Client: The target is the addiction module toxin RelE, from bacteria.

Target sequence: MGRIQVVMYREEDGSVPFLDWFDDLPEKAQDKCRVRLERLAALGHELRRPEADYLRDNIYELRVRLRNANYRMLYFFHGRAMAVLSHGVVKEHRVPPNEIDRAADRKRQFDRDPTRHTFAED

Starting binder: MDEVFDYFEEIFDYALENDEDGALKLFKEYVKEGKFNEDDIDSVFSFLYFLFGKDPKNAERYKKILNE

Predicted structure:
Amino acid sequence: MGRIQVVMYREEDGSVPFLDWFDDLPEKAQDKCRVRLERLAALGHELRRPEADYLRDNIYELRVRLRNANYRMLYFFHGRAMAVLSHGVVKEHRVPPNEIDRAADRKRQFDRDPTRHTFAED
Amino acid sequence: MDEVFDYFEEIFDYALENDEDGALKLFKEYVKEGKFNEDDIDSVFSFLYFLFGKDPKNAERYKKILNE
Repeated sequence: MGRIQVVMYREEDGSVPFLDWFDDLPEKAQDKCRVRLERLAALGHELRRPEADYLRDNIYELRVRLRNANYRMLYFFHGRAMAVLSHGVVKEHRVPPNEIDRAADRKRQFDRDPTRHTFAED
Repeated sequence: MDEVFDYFEEIFDYALENDEDGALKLFKEYVKEGKFNEDDIDSVFSFLYFLFGKDPKNAERYKKILNE
């Protein structure tokens, strides 16, 4: 029940917002994000505070901190077996409401046509 | 600011450098100082076990920590 497939949201134009963000992170931040993503894959819906948290509108955050930088990976579930990474942000005080709205819109688009919006690694 | 998250991430930094002993020492120190409630202890332990506990030798080590 815990294990879940983790995929990335793909835009209509083929871009992958999560990867665009992730590829520009410092190497240590990338390393921490990878471990936290492995935790999400292993625990699925059971991953809880302080590693993850619920925001609103069925959008969740994975949490990573490195030095003074706070990274958040916004994600949503699709059914029981899939978690979809929308994008990442660097937060100062809180995840901006418009970033949560963007992730929620992506969830709506994903739910309408999952195959079109799934990025799978070749 | 979530202080528990900050303590967790400090432990994580040791684990990322493959310094299991440092991570466990810091975890035990924060437990003794009352920095973690029971749910937080379970979360950090689950995380460390996820990273290090697959080795049978390490698994027994983590069982001993739970009995303390």

Consultant: Every structure and every effect on binding discussed here is a computed prediction, not a measurement.

Client: Is the binder predicted to be worse after F12W and S43A than the starting design, our template?

Consultant: Yes, it is predicted to bind far worse. F12, in the binder's first helix, rests against the target's K32, V35 and R36, and the bulkier tryptophan meets the same residues. In the third helix, alanine gives up S43's hydrogen bond to the target's R48. Crowding or the lost bond could be responsible.

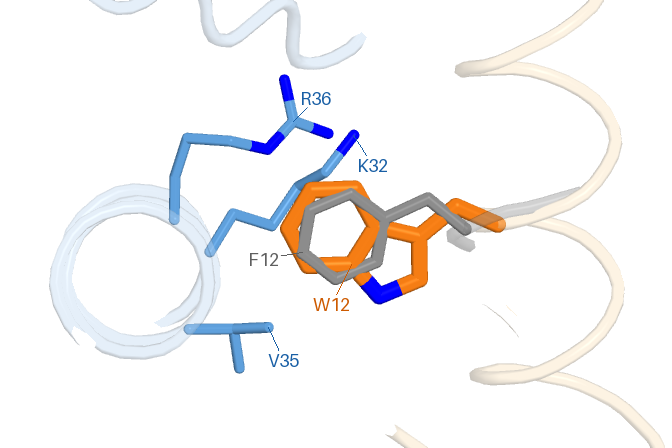
F12W beside the target's K32, V35 and R36, with the old side chain gray, the new one orange and target residues blue. These views use one predicted model apiece and draw its polar contacts as dashes; the text follows the consensus of the predictions, so the two can differ.

Client: If the template acquires D2Y and F5A, which way would binding move?

Consultant: Downward, the prediction says. The binder's D2, in the opening loop, forms salt bridges with the target's R49 and R63, while tyrosine finds no lasting partner. F5 lies against the target's P50, R63, V64 and R65, a patch that alanine hardly reaches. Charge pairing and packing go together, so neither can be singled out.

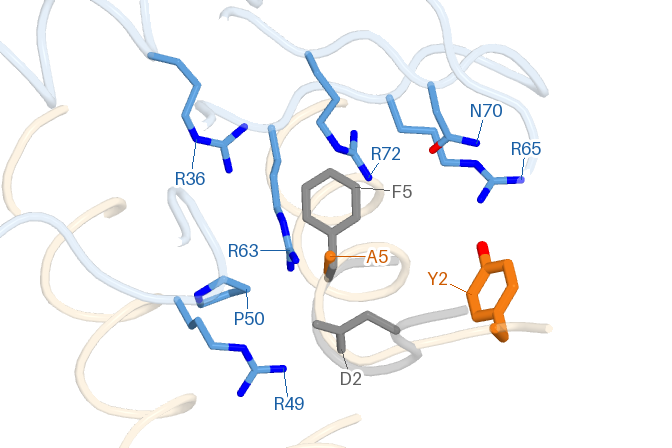
D2Y and F5A, with the target's R49, P50, R63 and R65.

Client: V4I with F12A: keep or toss?

Consultant: Either; predicted binding is about the same, and the template stays. The binder's V4 only grazes the target's P50, and isoleucine makes no regular contact. Alanine loses F12's packing against the target's K32, V35 and R36. The binder's L16 picks up the target's V35, which may partly compensate. Apparently the ring at 12 can be spared, at least in this pairing.

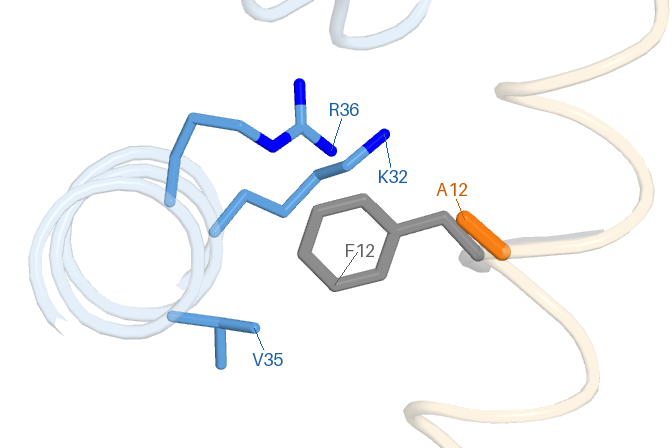
F12A, with the target's K32, V35 and R36.

Client: Is binding diminished in the variant with E9R and F47Y?

Consultant: Yes, greatly diminished in the prediction, with no reliable placement on the target. In the template, E9 forms salt bridges with the target's K32 and R36 and hydrogen-bonds to the backbone of R65. Arginine would put a positive charge among positive charges, a plausible cause. But tyrosine also adds a hydroxyl where the binder's F47 meets the target's V35 and R39.

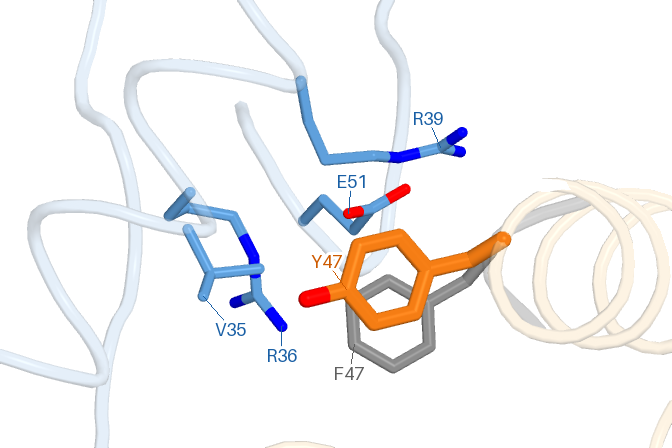
F47Y, laid onto the earlier design's pose, with the target's V35, R36, R39 and E51.

Client: Good or bad for binding: F12D with F50N?

Consultant: Bad, by a large predicted margin. Aspartate at 12 gains salt bridges to the target's K32 and R36 but loses V35. In the binder's third helix, F50 covers the target's E38, R39 and A42, whereas asparagine reaches only R39. Even on this basic surface, new charge pairs do not guarantee a gain.

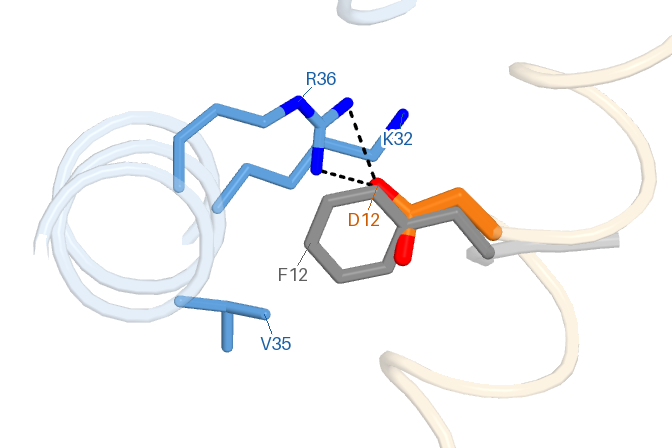
F12D, with the target's K32, V35 and R36.

Client: Do F12L and F50H make a worse binder than the template?

Consultant: Yes, the modelled binding is worse. Leucine retains the target's K32 and V35 but misses R36, and histidine touches R39 without E38 or A42. Both cover less of the target's helix than the phenylalanines do, though coverage is an incomplete explanation, since the variant with alanine at 12 holds level.

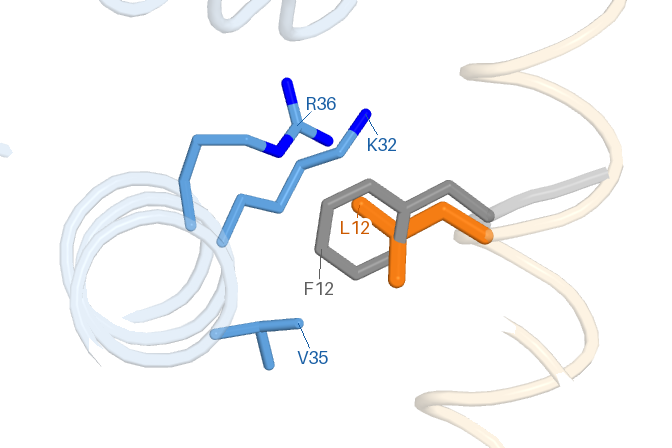
F12L, with the target's K32, V35 and R36.

Client: Suppose the template takes L16I and K35V. Where does binding go?

Consultant: Upward, most likely, according to the prediction. Isoleucine in the binder's first helix sits against the target's D31 and K32, just as leucine does. The binder's position 35 is in a loop and stays clear of the target as either lysine or valine. The contacts do not explain the gain, although dropping a positive charge might suit so basic a partner. Both changes enter the template.

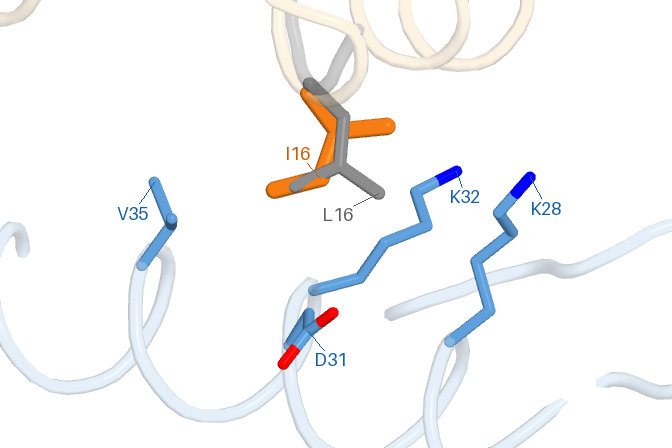
L16I, with the target's K28, D31, K32 and V35.

Client: Keep or toss D13L with E17R?

Consultant: Toss; predicted binding worsens sharply, and the binder's position becomes uncertain. In the template, D13 pairs with the target's K32 and E17 with its K28. Leucine removes one negative charge and arginine reverses the other, which probably spoils the match between the first helix and those lysines.

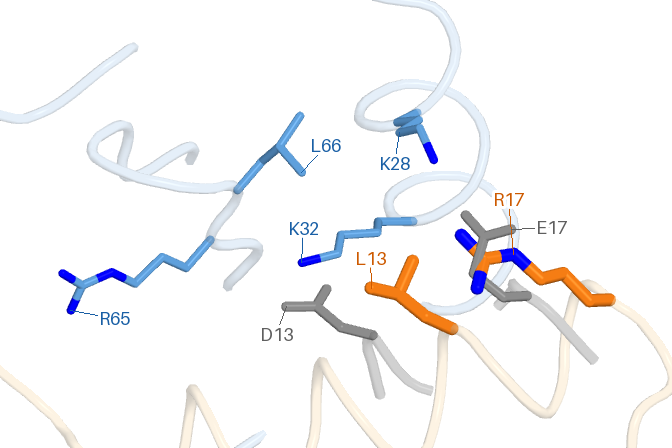
D13L and E17R, with the target's K28, K32, R65 and L66.

Client: Do E9D and E17V diminish binding?

Consultant: Yes, the computed drop is large. Aspartate keeps the charge at 9 and still pairs with the target's K32, but it loses the salt bridge to R36 and the hydrogen bond to R65's backbone. Valine at 17 gives up the bridge to the target's K28. Glutamate's extra length seems to matter at 9, though the loss at 17 may contribute.

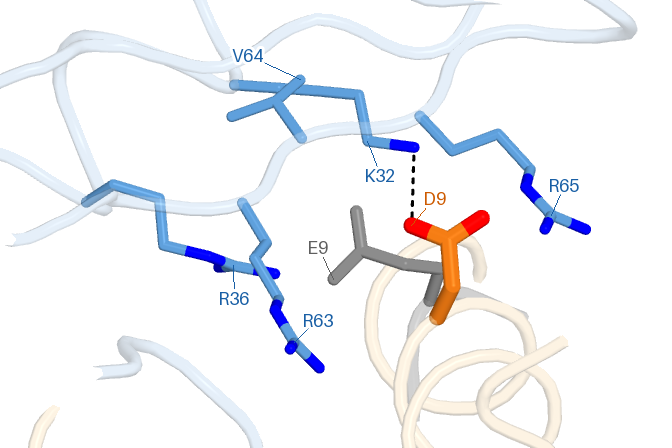
E9D, with the target's K32, R36, R63, V64 and R65.

Client: And E9D with F12L, good or bad?

Consultant: Very bad in the prediction, which yields no trustworthy arrangement of the complex. In the template, the binder's E9 and F12 both engage the target's K32 and R36. Each replacement misses R36 in an earlier trial, so together they may leave that arginine poorly held.

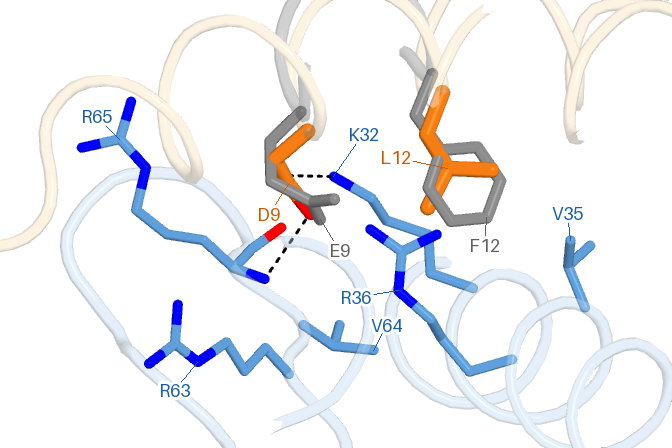
E9D and F12L, with the target's K32, V35, R36 and R65.

Client: Is the binder worse than the template after F8V and E9Q?

Consultant: Yes, it is expected to bind far worse, and there is no dependable model of the new contacts. The binder's F8 lies against the target's P50 and E51, which the smaller valine might struggle to reach. Glutamine has E9's length but lacks the charge for salt bridges to the target's K32 and R36. Either change could account for the decline.

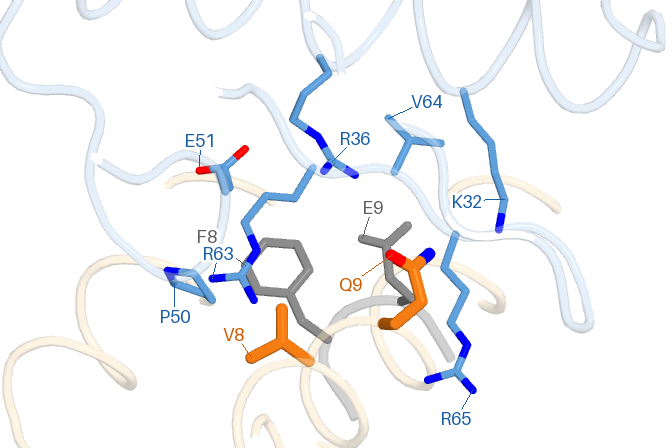
F8V and E9Q, with the target's K32, R36, P50, E51 and R65.

Client: With F5T and F47Y in the template, which direction would binding take?

Consultant: Steeply downward, as modelled. Threonine hydrogen-bonds to the target's R63 but gives up F5's broad packing from P50 to R65. Tyrosine at 47 keeps the target's V35 and R39, while the binder's F12 loses its contact with the target's K32 and V35. As with F5A, losing the ring at 5 is a likely cause, but F47Y has also appeared only in poor variants.

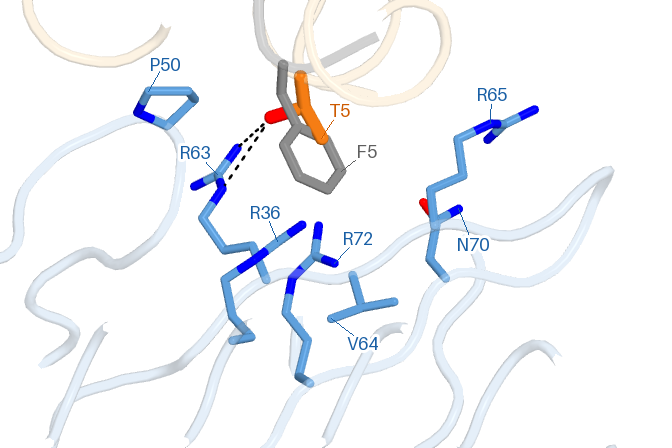
F5T, with the target's P50, R63, V64 and R65.

Client: V4A with E68Q: keep or toss?

Consultant: Keep; predicted binding improves. The binder's V4 touches the target's P50 in the current template, and alanine drops that contact. Position 68, at the binder's tail, has no consistent partner before or after. Meanwhile the binder's S43 switches its hydrogen bond from the target's R48 to the backbone of R49. None of this clearly explains the gain. Both changes join L16I and K35V in the template.

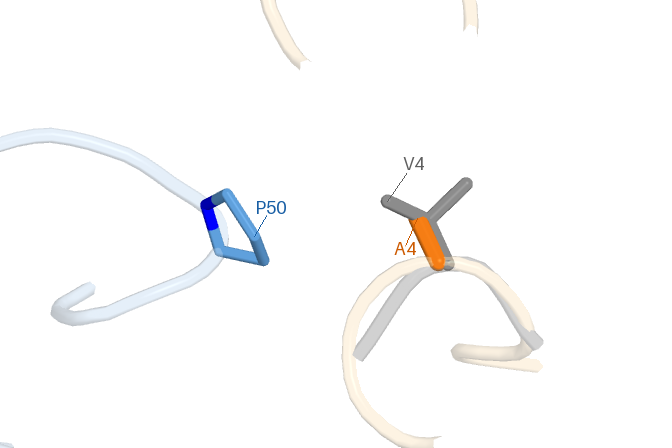
V4A, with the target's P50.

Client: Is binding diminished with F12I and V44I?

Consultant: Yes, the prediction is much weaker. Isoleucine at 12 only brushes the target's K32 and R36, and the binder's I16 loses the target's D31. Position 44, in the third helix, stays off the target either way. Because the variant with alanine at 12 holds level, lost contact alone is an unconvincing cause; the branched shape at 12 or added bulk at 44 might disturb how the helices sit.

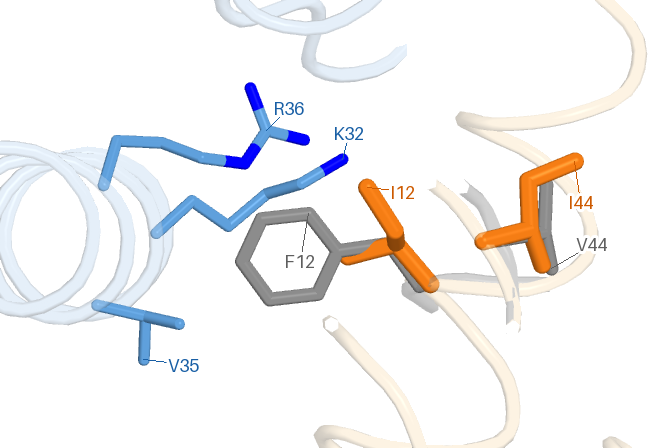
F12I and V44I, with the target's K32, V35 and R36.

Client: Good or bad: F12I with F50R?

Consultant: Bad, with a large predicted loss and no convincing bound position. Both rings being replaced rest on the target's helix in the template, F12 around V35 and F50 around R39. Arginine at 50 might be repelled by the target's R39, but F12I also appears in the previous poor variant, so that remains a guess.

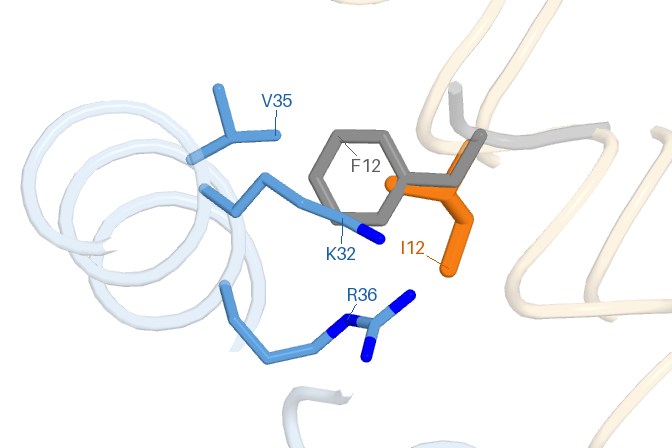
F12I, laid onto the earlier design's pose, with the target's K32, V35 and R36.

Client: Is it a worse binder after D39I and D42E?

Consultant: No, it is predicted to bind about the same, and the template stays. The binder's position 39 only skims the target's R48, whether aspartate or isoleucine, and neither acid at 42 settles on a partner. This part of the third helix seems peripheral enough to tolerate different chemistry.

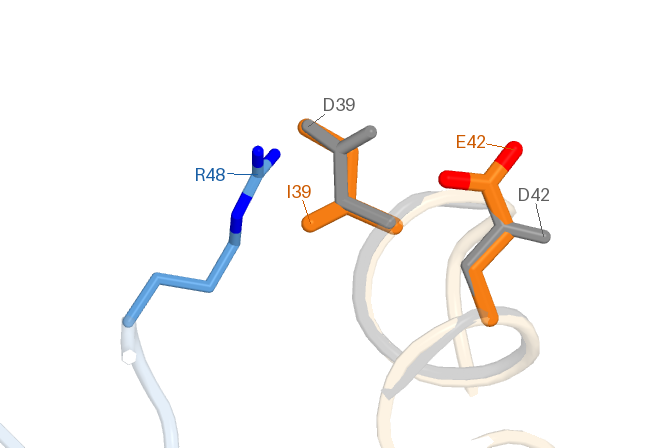
D39I and D42E, with the target's R48.

Client: If the template acquires S43V and F50Q, where would binding move?

Consultant: Probably nowhere; the prediction stays flat, so neither is adopted. Valine trades S43's hydrogen bond to the target's R49 backbone for packing against R48, P50 and E51. Glutamine replaces F50's broad coverage with hydrogen bonds to the target's R39 and the backbone of E38, while still lying against R39. Each swap may be neutral, or one may offset the other.

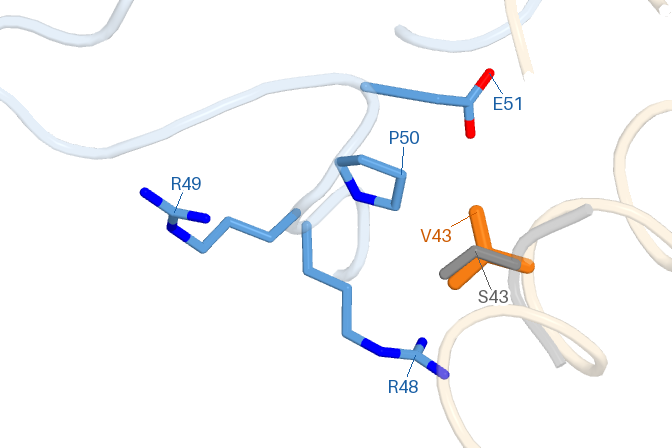
S43V, with the target's R48, R49, P50 and E51.

Client: Which design comes out best overall?

Consultant: The template carrying V4A, L16I, K35V and E68Q. It is predicted to bind better than the start, with a confidently modelled interface.

Final sequence: MDEAFDYFEEIFDYAIENDEDGALKLFKEYVKEGVFNEDDIDSVFSFLYFLFGKDPKNAERYKKILNQ

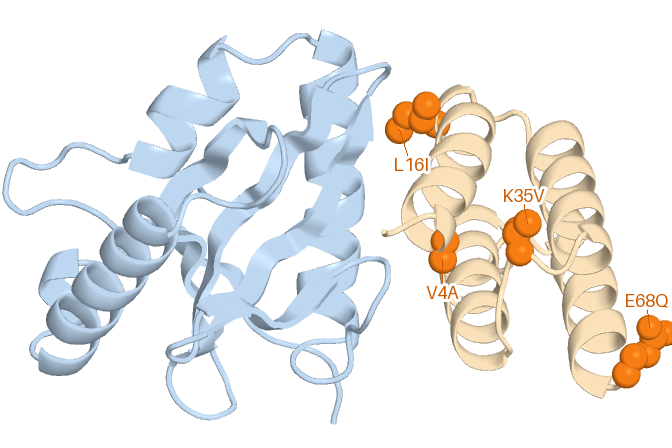
The final complex, with the target pale blue, the binder pale orange and side chains that differ from the start as orange spheres.

Client: What does this target want from a binder?

Consultant: The predictions favor acidic side chains facing its lysines and arginines, with phenylalanines alongside, though changes always come in pairs, so individual roles are inferred. On the binder, that means glutamate at 9, whose length and charge suit the target's K32, R36 and R65. Acids at 2, 6, 13 and 17 meet the target's R63, R65, K32 and K28, respectively.

The binder's F5 and F8 cover the region around the target's P50, while F12, I16, F47 and F50 line the target's helix from D31 to A42, and S46 hydrogen-bonds to its R39. There appears to be some latitude at binder positions 39 and 42, for alanine at 12 with V4I, and for glutamine at 50 with S43V.

The predictions argue against shortening, neutralizing or reversing the binder's E9, removing the acids at 13 and 17, or shrinking F5. They also disfavor the variants with tyrosine at 47, with tryptophan, aspartate, leucine or isoleucine at 12, and with asparagine, histidine or arginine at 50.